The target is a bacterial protein containing a DUF4258 domain, and the sequence used here may represent only that domain. The binder is a nanobody, numbered sequentially along its chain rather than by an antibody convention.

Target: MDYRLTRHAIEGLGERSIPLQLVEMVLADPEQQFEEDGLMVYQSRFEGTQGKTYLLRVFVNTAVSPARVVTVYRTSKLNKYWR

Starting nanobody: QVQLQESGGGLVQAGGSLTLSCAVSGLTFSDYVMGWFRQAPGKEREFVAAILPGPSAAYYTDSVKGRFTISRDNAKNTVFLQMNSLKPEDTAVYYCAALRRGQYLGIYDASKYLYWGQGTQVTVSS

This is the structural model for those sequences.
């Protein structure tokens, strides 16, 4: 999928200390993908540096070309968001 | 038991090509990132290439970009490294390795890979 990050998404990566490479890998190989509120969500579990499991959630507007990554965040609340 | 077996190494003249193969057994292949590392005498193992289990995203060290291609055949549990335009600097023992899916922060880091093959020697003569 051809995509670009919005300024909001880029700023969020910095604020949340999320490596761009992690976002790229999740988009290339998502464990789950589904629509939520008009955006596609691509999400995968990953282990942090201390071995704790997180979910990276990547929100993409796929109605435009190239697709736009709007928001990215990680969460330890897997039960809430894992489909 | 998990087993990774490399093959396809050998002696080749500079500018030549080789294809390395790595047959994998004892694991669920689709759960693993597959990688190739190499080690020249007196040096640490260095990352060469890796391929994700899903839609074929591949990653390469800068010195092999455009010359090497990693691929995988999930039906045969096999990963390949096509090496073109070989240089004497590519001379090394090449290792196949497996990284658990989800360990993406460690894709370039040999210490994060769980399973390793025995290695296959590639020697490129001038």
């Amino acid at each position: 999928m051809d995509y670009r990050l919005t300024r909001h998404a880029i700023e969020g990566l910095g604020e949340r200390s999320i490596p761009l490479q992690l976002v790229e890998m999740v988009l290339a190989d998502p464990e789950q993908q589904f629509e939520e509120d008009g955006l596609m969500v691509y999400q995968s579990r990953f282990e942090g540096t201390q071995g704790k499991t997180y979910l990276l959630r990547v929100f993409v507007n796929t109605a435009v070309s190239p697709a736009r990554v709007v928001t990215v965040y990680r969460t330890s609340k897997l039960n809430k968001y894992w489909r | 038991q998990v087993q990774l077996q490399e093959s396809g190494g050998g002696l080749v003249q500079a500018g030549g090509s080789l294809t390395l193969s790595c047959a994998v057994s004892g694991l669920t292949f689709s759960d693993y990132v597959m990688g190739w590392f190499r080690q020249a005498p007196g040096k640490e193992r260095e990352f060469v290439a890796a391929i994700l289990p899903g839609p074929s995203a591949a990653y390469y060290t800068d010195s092999v970009k455009g010359r090497f291609t990693i691929s995988r055949d999930n039906a045969k549990n096999t990963v390949f490294l096509q090496m073109n335009s070989l240089k004497p600097e590519d001379t090394a023992v090449y290792y196949c390795a497996a990284l658990r899916r989800g360990q993406y922060l460690g894709i370039y880091d040999a210490s994060k890979y769980l399973y390793w093959g025995q290695g296959t020697q590639v020697t490129v003569s001038s």

The site on the target takes in a helix bearing Gln21, Leu22 and Met25, the loop and strand that follow with Asp29 and Glu31, and another strand running from Ser44 to Glu47. All structures and effects described here are computed, and none is measured. Each trial alters the best design so far, called the reference. Mutations are always in the binder.

## Trial 1: position 101

R101H replaces an arginine in CDR3. The starting design has no reliably modelled binding mode, so Arg101 has no assignable partners. Should R101H be adopted, the target is predicted to be held more weakly. The variant's placement is also uncertain, leaving no contacts to explain the loss.

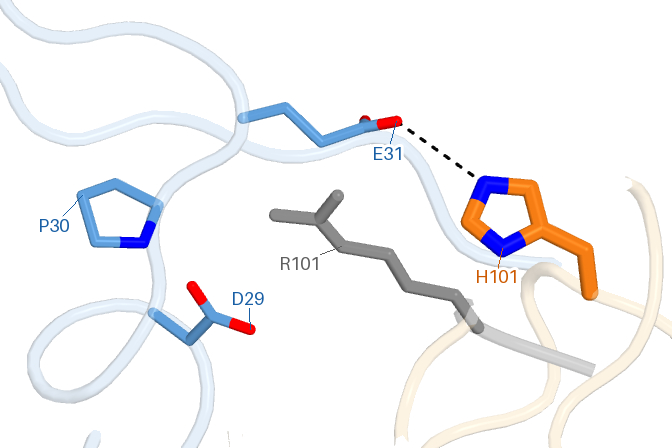
R101H near target Asp29, Pro30 and Glu31, with the old side chain gray, the new one orange and target residues blue. Here and below, any dashes link polar atoms that lie close in one sampled model; the discussion ignores those that don't recur across predictions.

## Trial 2: position 108

Y108L exchanges a CDR3 tyrosine, whose contacts are likewise unknown, for leucine. Predicted affinity decreases relative to the starting design. The complex remains too uncertain to suggest why, and the mutation is dropped.

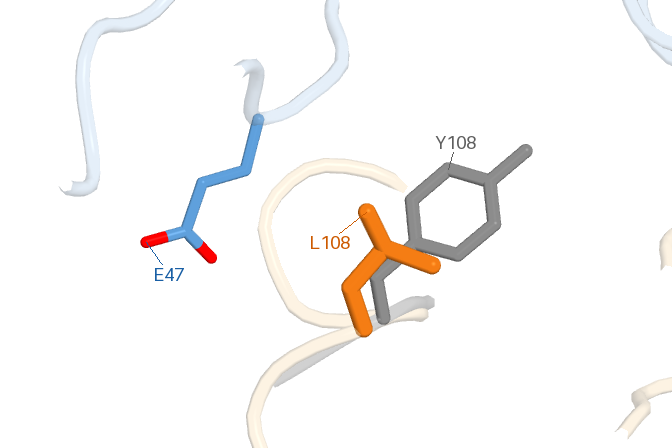
Y108L near target Glu47, with the old binder superimposed on the new pose.

## Trial 3: positions 53, 59 and 108

P53G and Y59H in CDR2 accompany Y108N in CDR3, all at positions without established partners. Where these mutations are made, modelled affinity is roughly preserved. No dependable binding mode emerges, and the starting design remains the reference.

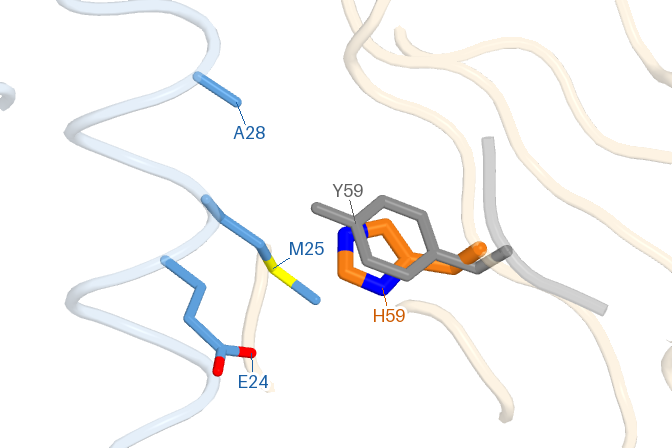
Y59H beside target Glu24, Met25 and Ala28.

## Trial 4: position 102

G102V adds a branched side chain at a CDR3 glycine with no defined contacts. With it, the target is expected to be held more tightly, and the variant becomes the reference.

The binder now has a credible position. Val102 lies against target Arg45, Phe46 and Glu47 and forms a backbone-to-backbone hydrogen bond with Glu47. Valine favors an extended main chain, so it probably helps the loop pair with the target strand while also burying nonpolar surface.

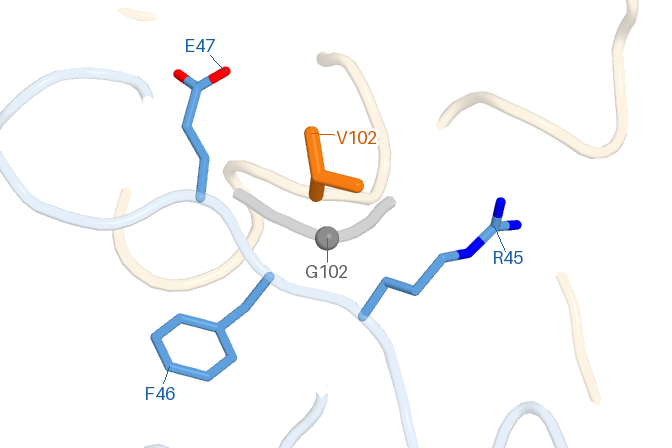
G102V beside target Arg45, Phe46 and Glu47.

## Trial 5: position 54

G54R alters a CDR2 glycine whose backbone hydrogen-bonds to target Asp29. Computed affinity decreases, and the reference stands.

Arg54 only grazes Asp29, despite their opposite charges. Binder Arg101 gains a hydrogen bond to that residue's backbone, but binder Ala57 and Ile107 lose their contacts with target Ala28 and Met25, respectively. Glycine may permit a close approach that arginine disturbs.

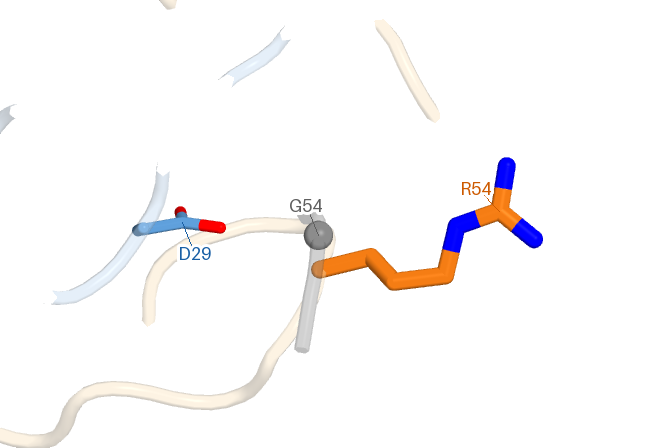
G54R beside target Asp29.

## Trial 6: position 53

P53T replaces a CDR2 proline that makes only marginal contact with target Asp29. Where it is made, predicted affinity climbs, and the mutation joins G102V in the reference.

Thr53 hydrogen-bonds to Asp29 through both backbone and side chain, and binder Arg101 gains a bond to the Asp29 backbone. Proline has no amide hydrogen to donate, whereas threonine offers both that and a hydroxyl. These donors likely suit the target's carboxylate.

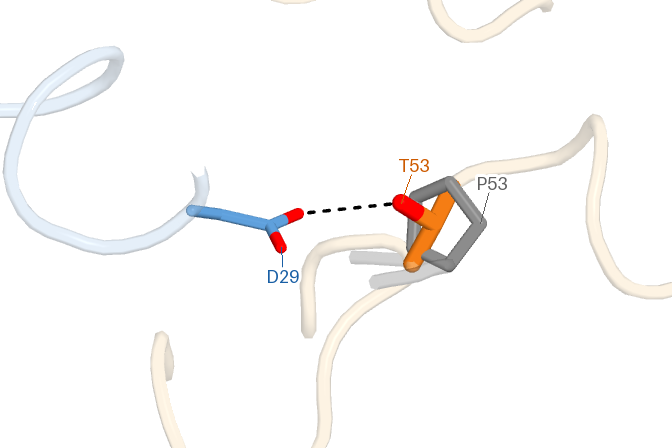
P53T beside target Asp29.

## Trial 7: position 100

R100G removes a CDR3 side chain that forms a salt bridge with target Glu47. Should it be adopted, the target is predicted to be held more weakly. Gly100 has no lasting contact with the target. The lost charge pair is the likely cause, perhaps compounded by a more flexible loop, and Arg100 stays.

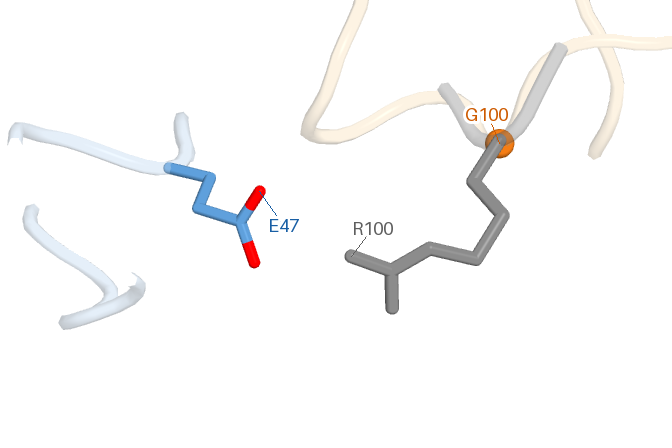
R100G near target Glu47.

## Trial 8: position 105

L105G strips away a CDR3 side chain that rests against target Leu22. Modelled affinity decreases sharply relative to the reference.

Gly105 merely brushes target Gln21 and Leu22, and a new contact between binder Tyr104 and target Val26 does not compensate. Covering Leu22 with a nonpolar side chain appears valuable, and Leu105 is retained.

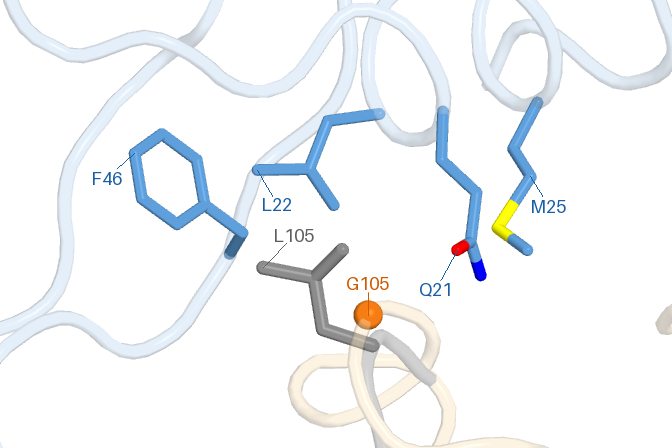
L105G among target Gln21, Leu22, Met25 and Phe46.

## Trial 9: position 108

Y108E puts a carboxylate in place of a tyrosine that lightly touches target Gln21. Where it is made, computed affinity slips, so the tyrosine stays. Glu108 keeps no persistent target contact. So faint an interaction hardly explains the loss, and the tyrosine may instead help support CDR3.

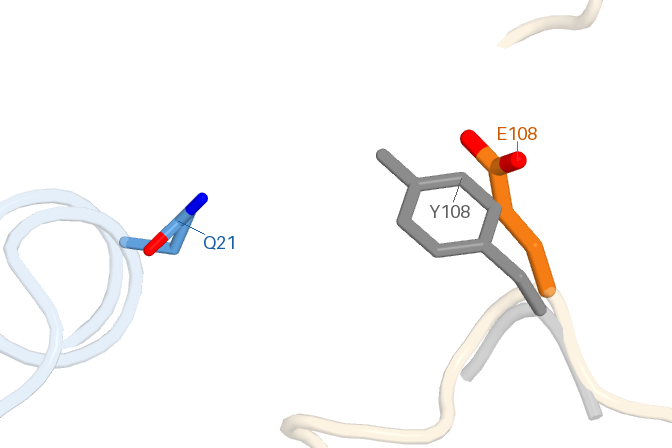
Y108E near target Gln21.

## Trial 10: position 52

L52W enlarges a CDR2 leucine that sits against target Met25 and Asp29. With this mutation, the target is expected to be held much more weakly, and the reference is unchanged.

Trp52 touches the same residues, but binder Gly54 loses its backbone hydrogen bond to Asp29. The bulky indole may push the loop out of position, sacrificing a neighbor's bond while preserving its own contacts.

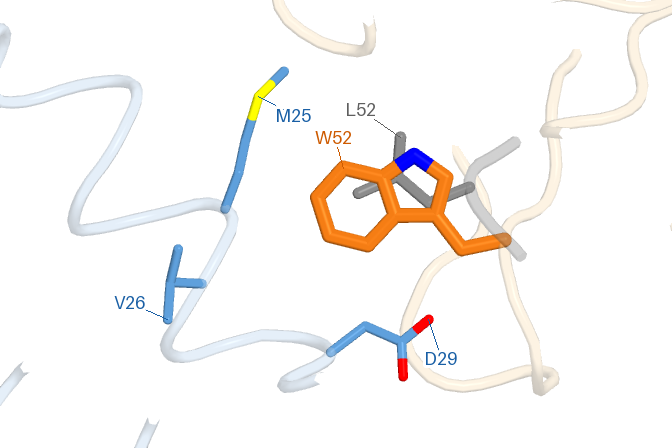
L52W among target Met25, Val26 and Asp29.

## Trial 11: position 101

R101N replaces an arginine that now forms a salt bridge with target Asp29, hydrogen-bonds to its backbone and lies against Glu31. Predicted affinity decreases steeply, and Arg101 is kept.

The binder can no longer be placed reliably. Asparagine, like the histidine tried earlier, lacks arginine's reach and dependable positive charge, both of which probably help anchor the binder at this acidic patch.

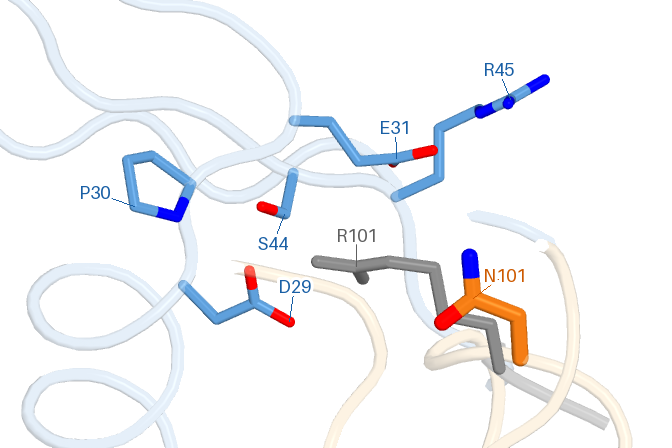
R101N near target Asp29, Pro30, Glu31, Ser44 and Arg45, with the variant superimposed on the earlier design's pose.

## Trial 12: position 105

L105F substitutes an aromatic ring for the leucine lying on target Leu22. Where it is made, modelled affinity falls far below that of the reference. Phe105 makes only glancing contacts with target Leu22, Met25, Phe46 and Glu47. Although hydrophobic, the flat ring seems to fit this surface poorly, and it is not kept.

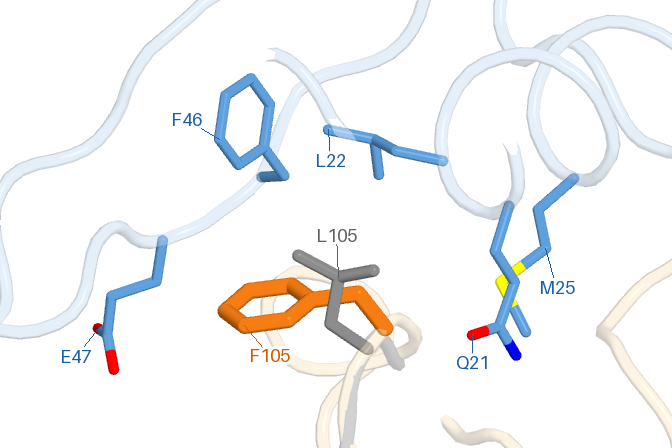
L105F among target Gln21, Leu22, Met25, Phe46 and Glu47.

## Trial 13: position 105

L105Y replaces the same leucine, the partner of target Leu22, with tyrosine. Should it be adopted, the target is predicted to be held more weakly, so the reference stands.

Tyr105 settles against target Leu22 and Phe46 and hydrogen-bonds to the Glu47 backbone. That bond may explain why tyrosine costs less than phenylalanine, but the contacts alone do not show why it trails leucine.

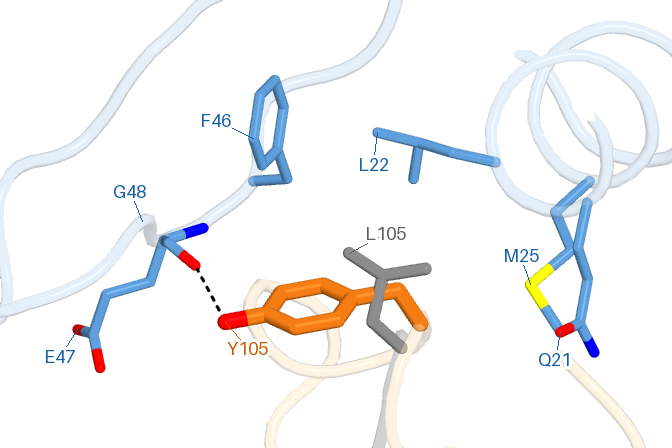
L105Y among target Gln21, Leu22, Met25, Phe46, Glu47 and Gly48.

## Trial 14: positions 52, 104 and 105

L52F, Y104L and L105R are made together. Beforehand, Leu52 touches target Met25 and Asp29, Tyr104 covers Leu22 and Met25, and Leu105 meets Leu22. Computed affinity is approximately maintained, and the reference does not change.

Phe52 keeps only Asp29, which binder Ala57 now also touches. Leu104 adds target Phe46 to its partners, while Arg105 retains Leu22 and hydrogen-bonds to the Glu47 backbone. Arginine's flexible stem may stand in for leucine, though gains and losses could be cancelling here.

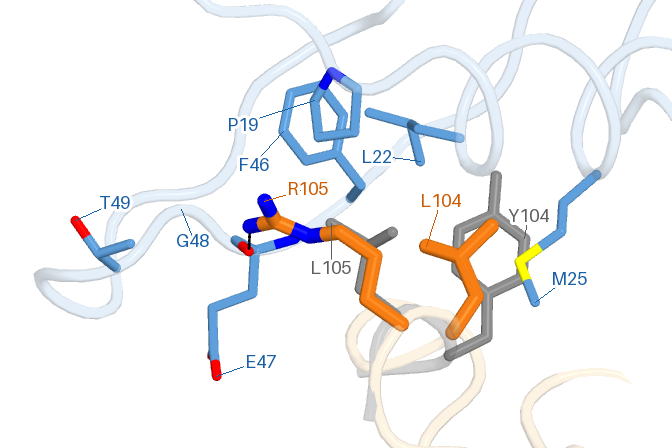
Y104L and L105R among target Pro19, Leu22, Met25, Phe46, Glu47, Gly48 and Thr49.

## Trial 15: positions 102, 103 and 104

V102G, Q103G and Y104A trim consecutive CDR3 residues. Val102 lies along target Arg45 to Glu47, Gln103 hydrogen-bonds to Glu47, and Tyr104 covers Leu22 and Met25. Where these mutations are made, predicted affinity slips, and none is carried forward.

Gly102 retains only the backbone bond to Glu47, Gly103 scarcely reaches that residue, and Ala104 keeps only Met25. Backbone pairing apparently needs side-chain support, although the loss cannot be assigned to any single mutation.

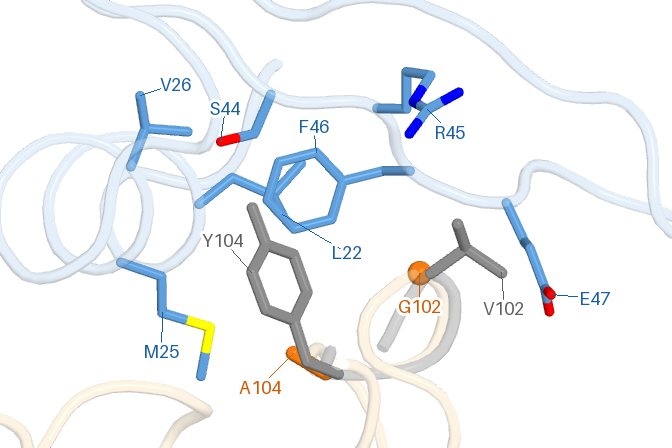
V102G and Y104A among target Leu22, Met25, Val26 and Ser44 to Glu47.

## Trial 16: position 104

Y104W enlarges the ring covering target Leu22 and Met25. With it, the target is expected to be held more weakly, and the mutation is set aside.

Trp104 keeps both partners, adds target Val26 and Phe46, and hydrogen-bonds to the Arg45 backbone. Binder Leu105 also reaches Phe46. These extra contacts do not explain the decline, though fitting a rigid indole might strain the loop.

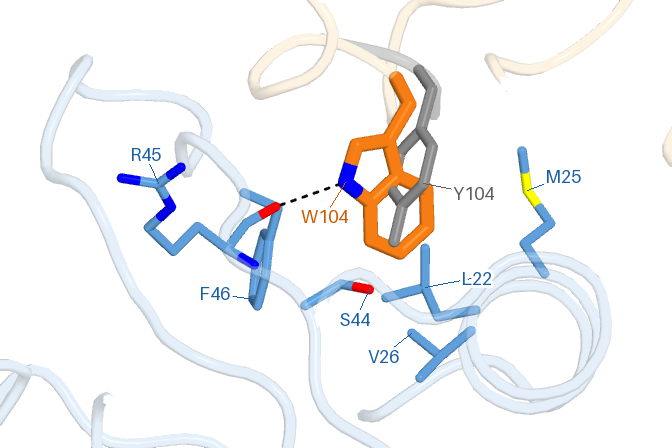
Y104W among target Leu22, Met25, Val26, Ser44, Arg45 and Phe46.

## Trial 17: position 105

L105W places tryptophan where leucine meets target Leu22. Modelled affinity decreases relative to the reference, which is retained. Trp105 rests on target Phe46 instead of Leu22. Every aromatic tried here fares worse than leucine, suggesting that shape matters more than sheer nonpolar area.

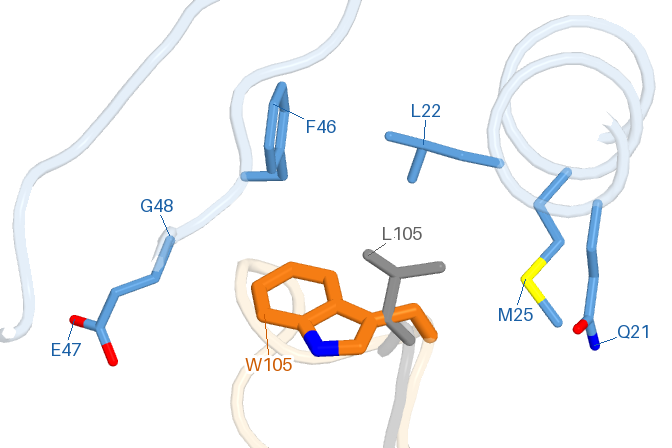
L105W among target Gln21, Leu22, Met25, Phe46, Glu47 and Gly48.

## Trial 18: positions 59, 104 and 109

Y59W, Y104R and D109E are combined. Tyr59 in CDR2 touches target Met25, Tyr104 covers Leu22 and Met25, and Asp109 in CDR3 has no stable target contact. Where these mutations are made, predicted affinity climbs substantially, and the variant becomes the reference.

Trp59 stays on Met25, and Glu109 still has no steady partner. Arg104 preserves the contacts with Leu22 and Met25 while hydrogen-bonding to target Ser44 and the Arg45 backbone. Its flexible stem and polar tip plausibly bridge helix and strand, but no variant separates its contribution from the other two.

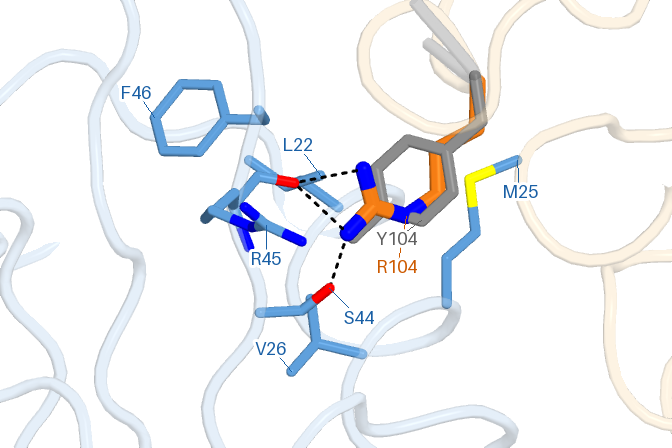
Y104R among target Leu22, Met25, Val26, Ser44, Arg45 and Phe46.

## What the target asks of a binder

The best design carries P53T, Y59W, G102V, Y104R and D109E. Its interface is modelled with confidence, and its predicted affinity is far above that of the start.

Final nanobody: QVQLQESGGGLVQAGGSLTLSCAVSGLTFSDYVMGWFRQAPGKEREFVAAILTGPSAAWYTDSVKGRFTISRDNAKNTVFLQMNSLKPEDTAVYYCAALRRVQRLGIYEASKYLYWGQGTQVTVSS

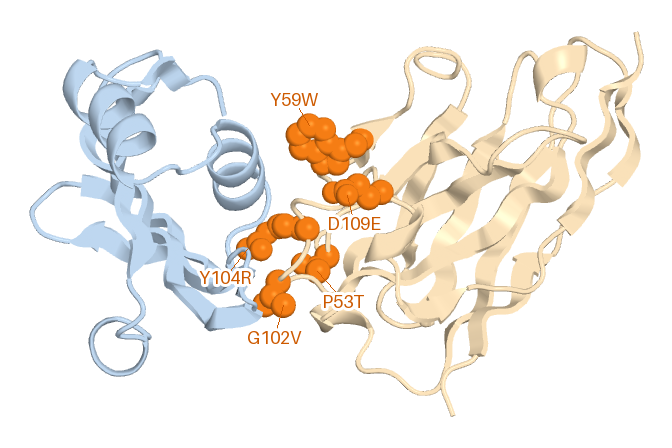
The final complex, with the target pale blue, the binder pale orange and side chains differing from the start shown as orange spheres.

The predictions favor hydrogen-bond donors and positive charge at the target's acidic residues. Binder Thr53, the Gly54 backbone and Arg101 converge on Asp29, while Arg100 and Gln103 engage Glu47. Between them, the target strand is well served by a compact, branched Val102 that pairs with its backbone.

On the target helix, the models prefer well-fitted nonpolar contact: binder Leu52, Trp59 and Ile107 against Met25, and Leu105 against Pro19, Gln21 and Leu22. Position 104 appears to suit a long, flexible side chain with a donor at its tip, although Arg104 and Trp59 are supported only as part of a combination.

The predictions disfavor shortening Arg100 or Arg101, replacing Gly54 with arginine, placing tryptophan at 52 or 104, using glycine or an aromatic at 105, and exchanging Tyr108 for leucine or glutamate. Added bulk or extra contacts alone do not ensure tighter predicted binding to this target.